The target is an ASCH domain-containing protein from Enterobacterales.

Target sequence: MDSEIALFWLKIVQQHPELEGRIYHAEHFGTPGDLAQQLSELIVSGEKYATCGALDEYWHEGMTIPTAGYLTIVLDGHEKPVAAIETTQISLRRFRDVDAIFAAAEGEGDKSLAYWRQAHQAFFETSQLAIGKTFSEDMWLVCEHFRVLGVAETTTAPI

Starting minibinder sequence: QKEEKIRKILIEFAEKMRPKFREFFDELKKSKTEKERDQLENKFIFKFASKLEKVKPKHGLEGIAIELDDIISIFKEAIQ

Here is the predicted structure of the unmutated complex.
């Protein structure tokens, strides 16, 4: 696993020599399993180029907020590296202030704001309870945009 | 327009917060590693956000995305 991730990173550095010696972090998006798989596929397809998390969850969990330049190896639902991304922009906004442009950039469902609100309220209701809080539309979100540096090659079946 | 209003609010906020954030930018200038810079920027985000929660909608931040790089740039200029 660590060797597979390190090998993937080496291939990324071959395509982006300026990244040599940079710190990267291997992570999945969403909850482990099916959601992580789905989100990783959206990143690989280019449909997803933004994500968000709750600011107080970053603090409570001791998680690092990915500021511009932060390098992530995206893991799929089986913890396999499938993409490398670079954070390009961070913004702070309340849940209620997420707009249709950002919701479309997250790439989920039909890419509508309505779908985004339903899905993320359900997600944050659970994650907020896990840290002893309740969901609020006034909660601060760390909104991240990113670009894809490269994707894992896939094995093409013989025809 | 909305972006000019946002900038004015951020400048006023930076002026009020200057004493509390001068140490942050001094430490940022001294940082030697990517890890140190990331840690300092994270501390800044959390301090900024905790103070921002006291700025209720009446200050015109409703409906606004506040870009971190803009915040950092404005604060760097304000403490020069």
């Amino acid at each position: 696993m660590d060797s597979e991730i390190a090998l993937f990173w080496l291939k990324i550095v071959q395509q982006h020599p300026e990244l040599e010696g940079r710190i990267y972090h291997a992570e999945h998006f969403g909850t482990p399993g099916d959601l992580a798989q789905q989100l990783s596929e959206l990143i690989v397809s280019g449909e997803k180029y933004a994500t968000c998390g709750a600011l107080d969850e970053y603090w409570h969990e001791g998680m690092t907020i990915p500021t511009a330049g932060y390098l992530t190896i995206v893991l799929d639902g089986h913890e396999k590296p499938v993409a490398a991304i670079e954070t390009t922009q961070i913004s702070l906004r309340r849940f209620r202030d997420v707009d249709a442009i950002f919701a479309a950039a997250e790439g989920e469902g039909d890419k509508s704001l309505a779908y985004w609100r339903q899905a993320h309220q359900a997600f944050f209701e659970t994650s907020q309870l896990a840290i002893g809080k309740t969901f609020s539309e006034d909660m601060w979100l760390v909104c991240e945009h990113f670009r894809v540096l490269g994707v894992a090659e896939t094995t093409t079946a013989p025809i | 327009q909305k972006e000019e209003k946002i900038r004015k609010i951020l400048i006023e906020f930076a002026e009020k917060m200057r004493p509390k954030f001068r140490e942050f930018f001094d430490e940022l200038k001294k940082s030697k590693t990517e890890k140190e810079r990331d840690q300092l920027e994270n501390k800044f985000i959390f301090k900024f956000a905790s103070k921002l929660e006291k700025v209720k909608p009446k200050h015109g931040l409703e409906g606004i995305a506040i870009e971190l790089d803009d915040i950092i740039s404005i604060f760097k200029e304000a403490i020069q």

All structures and effects on binding described here are computed rather than measured, and the predictions may be mistaken.

## Variant 1: Q39R/N42S

With Q39R/N42S, both in binder helix 2, the modelled interface improves over the starting design. S42 keeps the asparagine's hydrogen bond to the backbone of target I65 and still rests against that residue, but gives up target T64. Position 39 makes no lasting target contact before or after, while binder D38 newly settles against target Y70. A smaller polar residue at 42 may let the helix seat better, though neither replacement is tested alone. This variant becomes the reference, the design on which further replacements are made and judged.

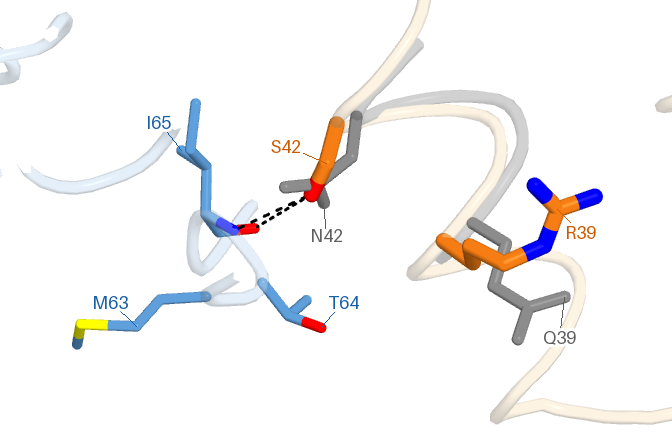
N42S and Q39R with target M63, T64 and I65, showing old side chains in gray, new ones in orange and target residues in blue. Here and below, any dashes link polar atoms that lie close in one sampled model; a bond that most other predictions lack is treated as absent in the text.

## Variant 2: A49S

A49S, in helix 2, is predicted to diminish binding. The alanine grazes target L55, L92 and W140, whereas the serine grazes only the leucines. Elsewhere, binder D69 gains contact with target Q89, and binder D38 loses target Y70. A hydroxyl probably suits these nonpolar surroundings poorly, since it sheds water without gaining a hydrogen bond to the target. The reference keeps A49.

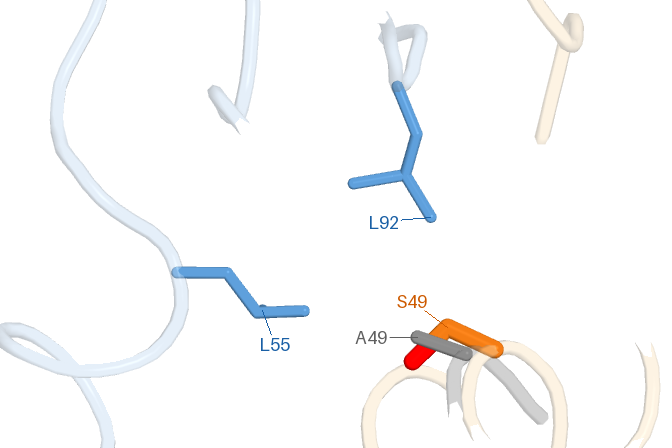
A49S beside target L55 and L92.

## Variant 3: L68F/D69R

The modelled interface deteriorates with L68F/D69R in helix 3. F68 preserves the backbone hydrogen bond and packing with target I90, but leans on target T67 instead of L92. Position 69 stays peripheral, brushing target A68, Q89 and I90 as aspartate, and T88 and Q89 as arginine. The rigid ring may fit less well than leucine, but its effect cannot be separated from the charge reversal. Neither replacement is kept.

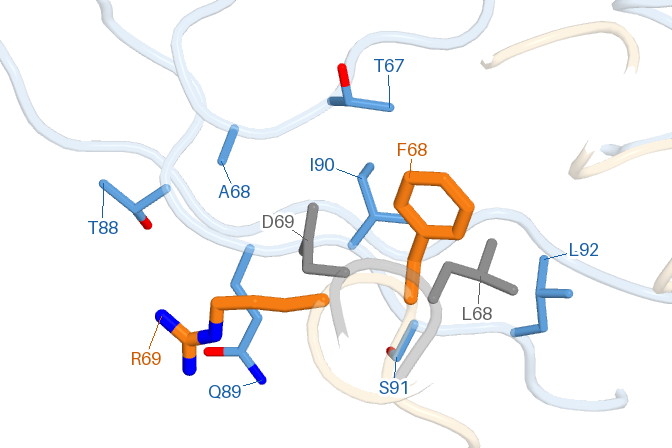
L68F and D69R with target T67, A68 and the strand from T88 to L92.

## Variant 4: A49K/E67Y

A49K/E67Y is predicted to diminish binding sharply. The variant cannot be placed reliably on the target, so its contacts are unknown. In the reference, binder A49 lies at the edge of target L55, L92 and W140, and binder E67, in the loop before helix 3, hydrogen-bonds to target Q89. A long, charged lysine facing that hydrophobic patch is a plausible cause, although this pair alone cannot establish it. The reference stands.

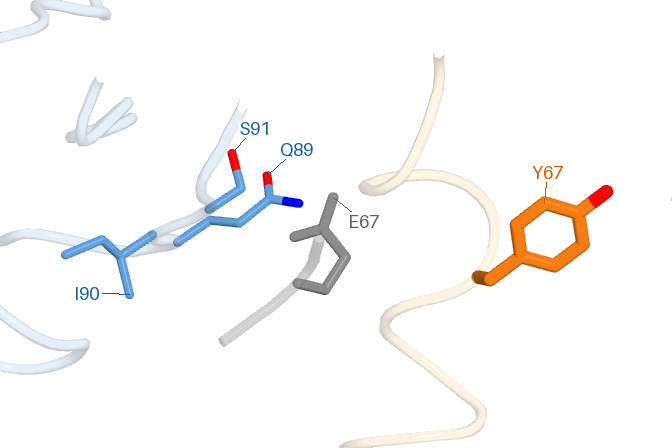
E67Y near target Q89, I90 and S91, with the variant superimposed on the reference pose.

## Variant 5: K35D/D38R

K35D/D38R, in helix 2, is predicted to boost binding. R38 retains the aspartate's contact with target Y70 and adds hydrogen bonds to the backbone of target T67 and A68 and to the T67 side chain, despite approaching the positive charge of target R22. Position 35 shifts its faint contact from target I23 to H25, and binder E34 loses its hydrogen bond and packing with target I23. The arginine's new bonds may outweigh those costs, though D35 could also contribute. Both replacements enter the reference.

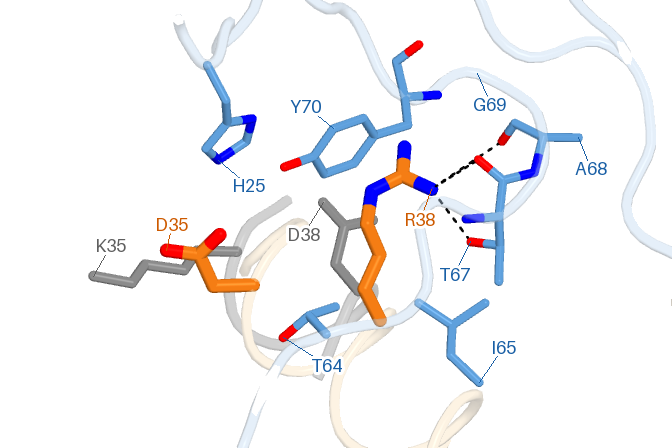
D38R and K35D with target H25, T67, A68, Y70 and their neighbours.

## Variant 6: D69Q

D69Q leaves the modelled interface essentially unchanged. This helix 3 aspartate only skims target A68, and the glutamine finds no steady partner on the target. The negative charge here therefore seems to matter little. D69 stays in the reference.

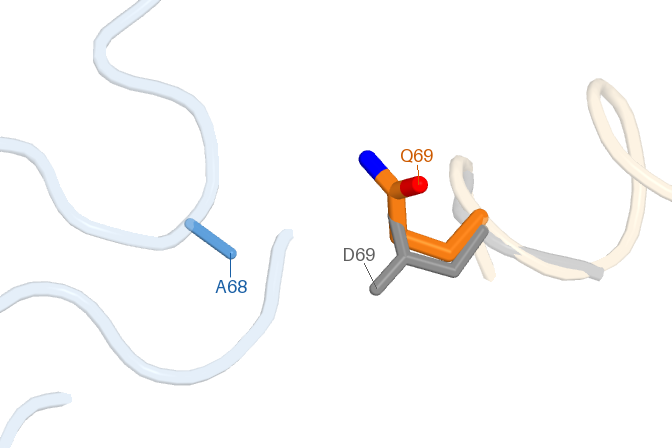
D69Q near target A68.

## Variant 7: I45Q/I66Q

With I45Q/I66Q, the modelled interface deteriorates severely, and no dependable bound arrangement emerges. In the reference, I45 in helix 2 lies against target I65 and L92, while binder loop residue I66 pairs its backbone with that of target L92. Glutamine at 45 would put a polar amide into a hydrophobic contact. At 66 it could still make the backbone bond, but might unsettle the loop. Either could be responsible, and both are dropped.

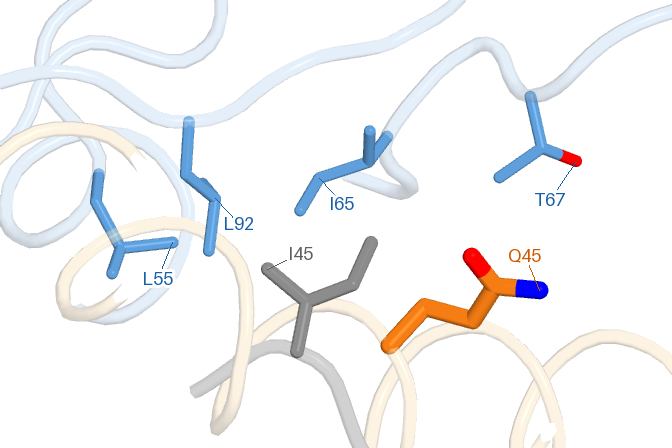
I45Q among target L55, I65, T67 and L92, with the variant superimposed on the reference pose.

## Variant 8: E67Y

On its own, E67Y improves the modelled interface. The loop glutamate touches and hydrogen-bonds to target Q89. Tyrosine gives up that bond but lies across both Q89 and S91 on the target strand, suggesting that a broad ring is worth more here than a carboxylate. The result also points to A49K as the likely problem in variant 4. Y67 is carried forward.

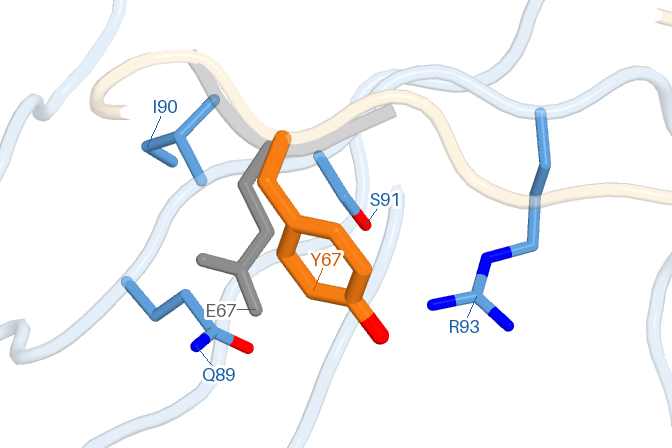
E67Y alongside target Q89, I90, S91 and R93.

## Variant 9: R38I

R38I is predicted to boost binding. In the reference, this helix 2 arginine hydrogen-bonds to target T67, A68 and G69 but sits close to target R22. Isoleucine loses both the bonds and the pairing of like charges, and nestles against target G69 and Y70. Binder D35 now takes over the salt bridge to target R22 from binder E34 and bonds to the backbone of target I23. Compact packing and relief from repulsion appear to outweigh the lost hydrogen bonds. I38 joins the reference.

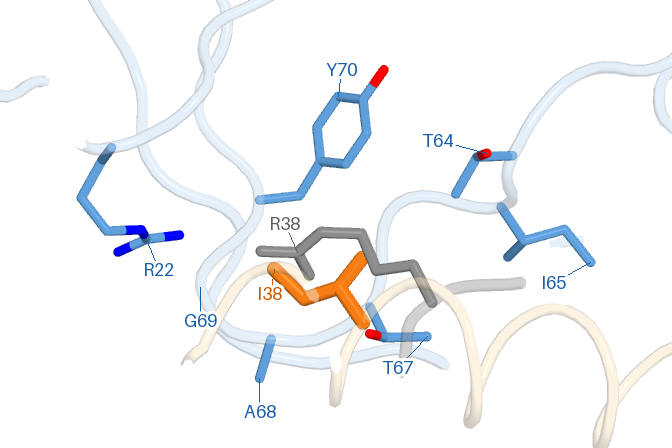
R38I with target R22, G69, Y70 and the adjoining loop.

## Variant 10: Y67D

The modelled interface deteriorates with Y67D. Aspartate restores a hydrogen bond from the binder loop to target Q89, but lacks the ring's coverage of target Q89 and S91. Farther off, binder E53 loses its salt bridge to target R94 and its hydrogen bond to target W140, while binder A49 closes on target L55. As in variant 8, covering the strand seems to count for more than the polar bond. Y67 is retained.

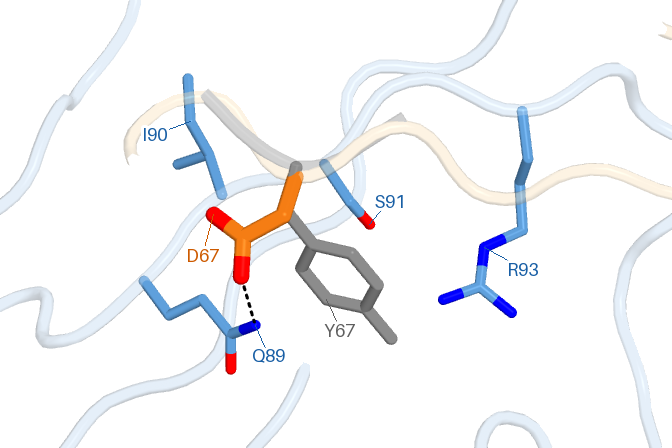
Y67D beside target Q89, I90, S91 and R93.

## Variant 11: A49L/G63S

Together, A49L/G63S are predicted to diminish binding. In helix 2, L49 presses against target L55, L92 and W140, where alanine only brushes the leucines. In the binder loop, S63 loses the backbone hydrogen bond that glycine makes to target D97, perhaps because glycine allows a backbone shape that serine resists. That loss could matter, as could crowding by the leucine. Neither replacement is adopted.

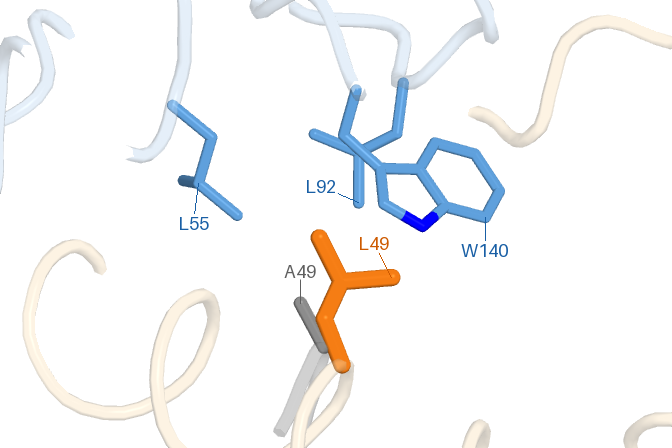
A49L, from the A49L/G63S variant, with target L55, L92 and W140.

## Variant 12: A49L

With A49L alone, the modelled interface also deteriorates. Leucine again engages target L55, L92 and W140, but binder L52 loses its contact with target W140. The extra bulk may hold the neighbouring part of helix 2 away, so more contact at one position need not give a better overall fit. G63S is thus not needed to explain the previous result, and its own effect remains unknown. Alanine stays.

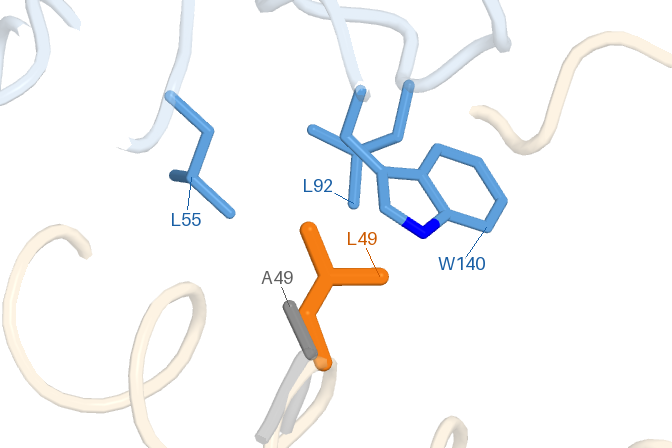
A49L facing target L55, L92 and W140.

## Variant 13: A65P

Predicted binding holds about level with A65P. Alanine and proline both rest against target R93, so the binder loop seems to accept a more constrained backbone here without profiting from it. The reference keeps A65.

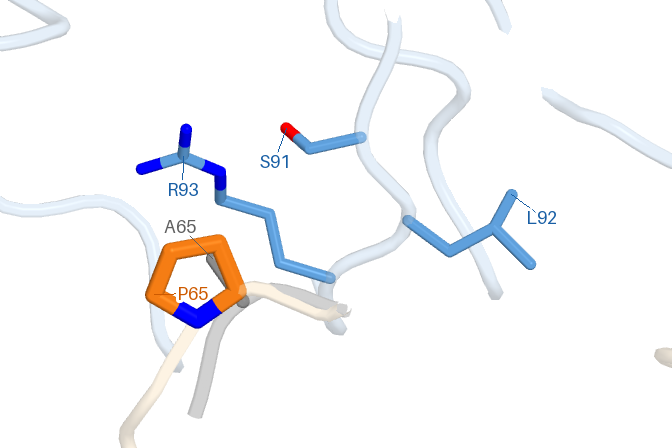
A65P next to target S91, L92 and R93.

## Variant 14: F48M/L61V

F48M/L61V makes no clear difference to the modelled interface. In helix 2, methionine only grazes target L92, which the phenylalanine contacts more fully. Loop position 61 has no persistent target contact as either leucine or valine. The ring at 48 appears dispensable, at least in this pairing. The reference is unchanged.

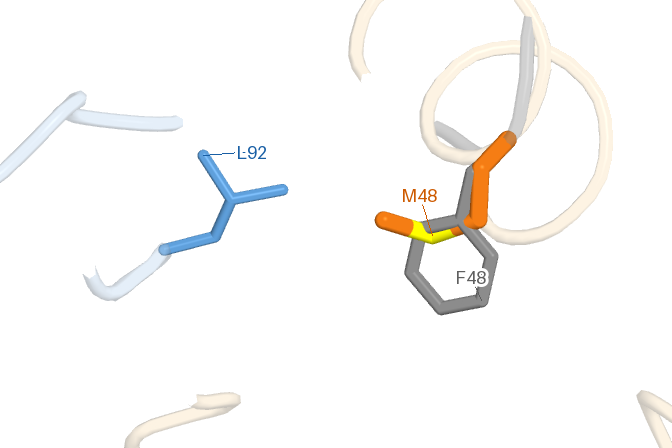
F48M beside target L92.

## Variant 15: I38R/P57K

I38R/P57K is predicted to diminish binding greatly. R38 trades the isoleucine's contact with target G69 for T64, keeps target Y70 and hydrogen-bonds to target T67 and A68, but again approaches target R22. Binder D35 loses its hold on target R22 and I23, and the salt bridge returns to binder E34. This largely reverses variant 9. Loop position 57 has no steady target contact either way, so the contacts do not show whether losing proline adds to the drop. Both replacements are discarded.

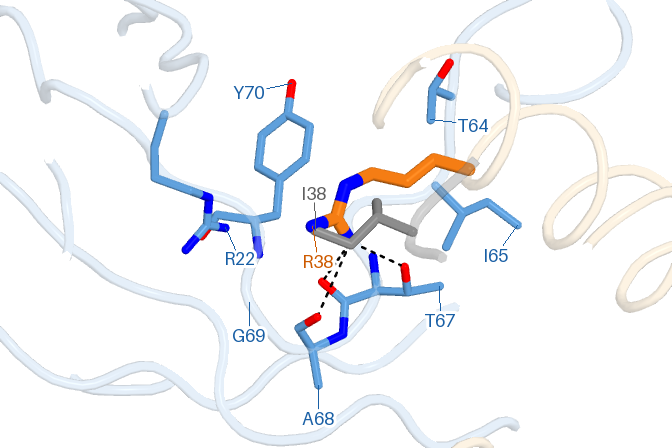
I38R, from the I38R/P57K variant, with target R22, T64, T67, A68 and Y70.

## Variant 16: I38R/Y67D

The modelled interface deteriorates with I38R/Y67D. R38 again bonds to the target loop while sitting near target R22, and the salt bridge again passes from binder D35 to E34. D67 touches and hydrogen-bonds to target Q89 but leaves target S91 uncovered. Both changes probably contribute, given variants 9 and 10. The contacts do not explain why the decline is smaller than in variant 15. The reference is retained.

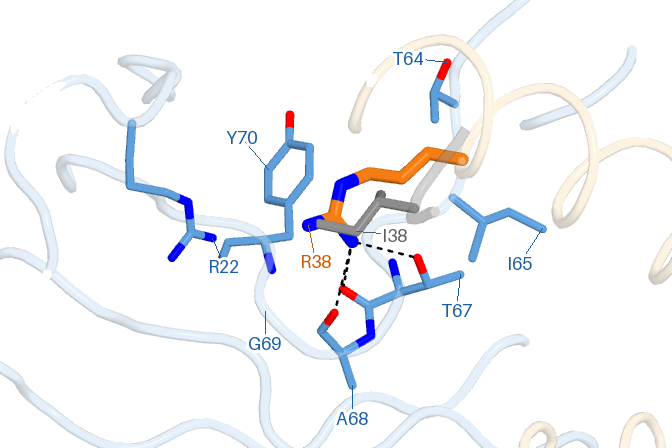
I38R, from the I38R/Y67D variant, with target R22, T64, T67, A68 and Y70.

## The resulting design

The best design is variant 9, which carries K35D/D38I/Q39R/N42S/E67Y relative to the start. Its modelled interface is far better than the starting one and is predicted with confidence.

Final sequence: QKEEKIRKILIEFAEKMRPKFREFFDELKKSKTEDERIRLESKFIFKFASKLEKVKPKHGLEGIAIYLDDIISIFKEAIQ

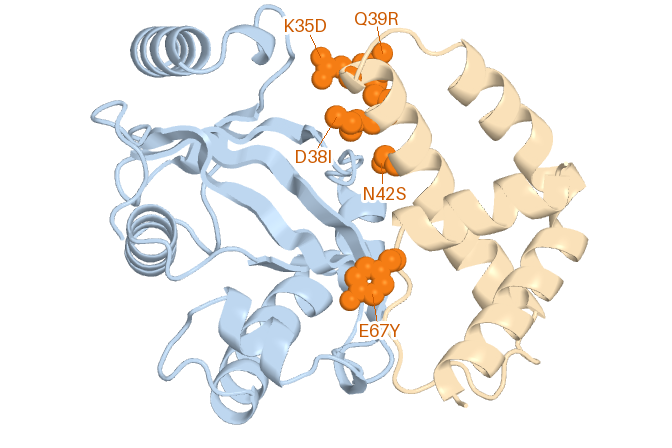
The whole final complex, with the target in pale blue, the binder in pale orange and side chains that differ from the start as orange spheres.

## What the target wants

The predictions favor a hydrophobic face on binder helix 2. I45 meets target I65 and L92, F46 meets target L55, Y58, W59 and I65, and L52 meets target W140. Within this face, position 49 does best small and nonpolar, as alanine, while 48 appears to tolerate methionine.

Around it, the favored design has isoleucine at 38 against target G69 and Y70, an acidic residue at 35 paired with target R22, and a small polar residue at 42 bonding to the backbone of target I65. Binder R37 and E41 bond to target A68 and T67 respectively, and binder E53 to target R94 and W140. These last positions, like binder F46 and L52, are never varied, so their value is inferred from contacts alone.

Along the target strand, the backbones of binder I66 and L68 pair with target L92 and I90, and tyrosine at 67 is preferred over either acidic residue for covering target Q89 and S91. Nearby, binder G63 bonds to target D97, and position 65 accepts alanine or proline against target R93.

The predictions argue against polar or larger residues at binder position 49, arginine in place of isoleucine at 38, and a carboxylate at 67. They also disfavor I45Q/I66Q and L68F/D69R, though only as pairs. At both 38 and 67, a side chain that fits the surface is predicted to serve better than one that offers more hydrogen bonds.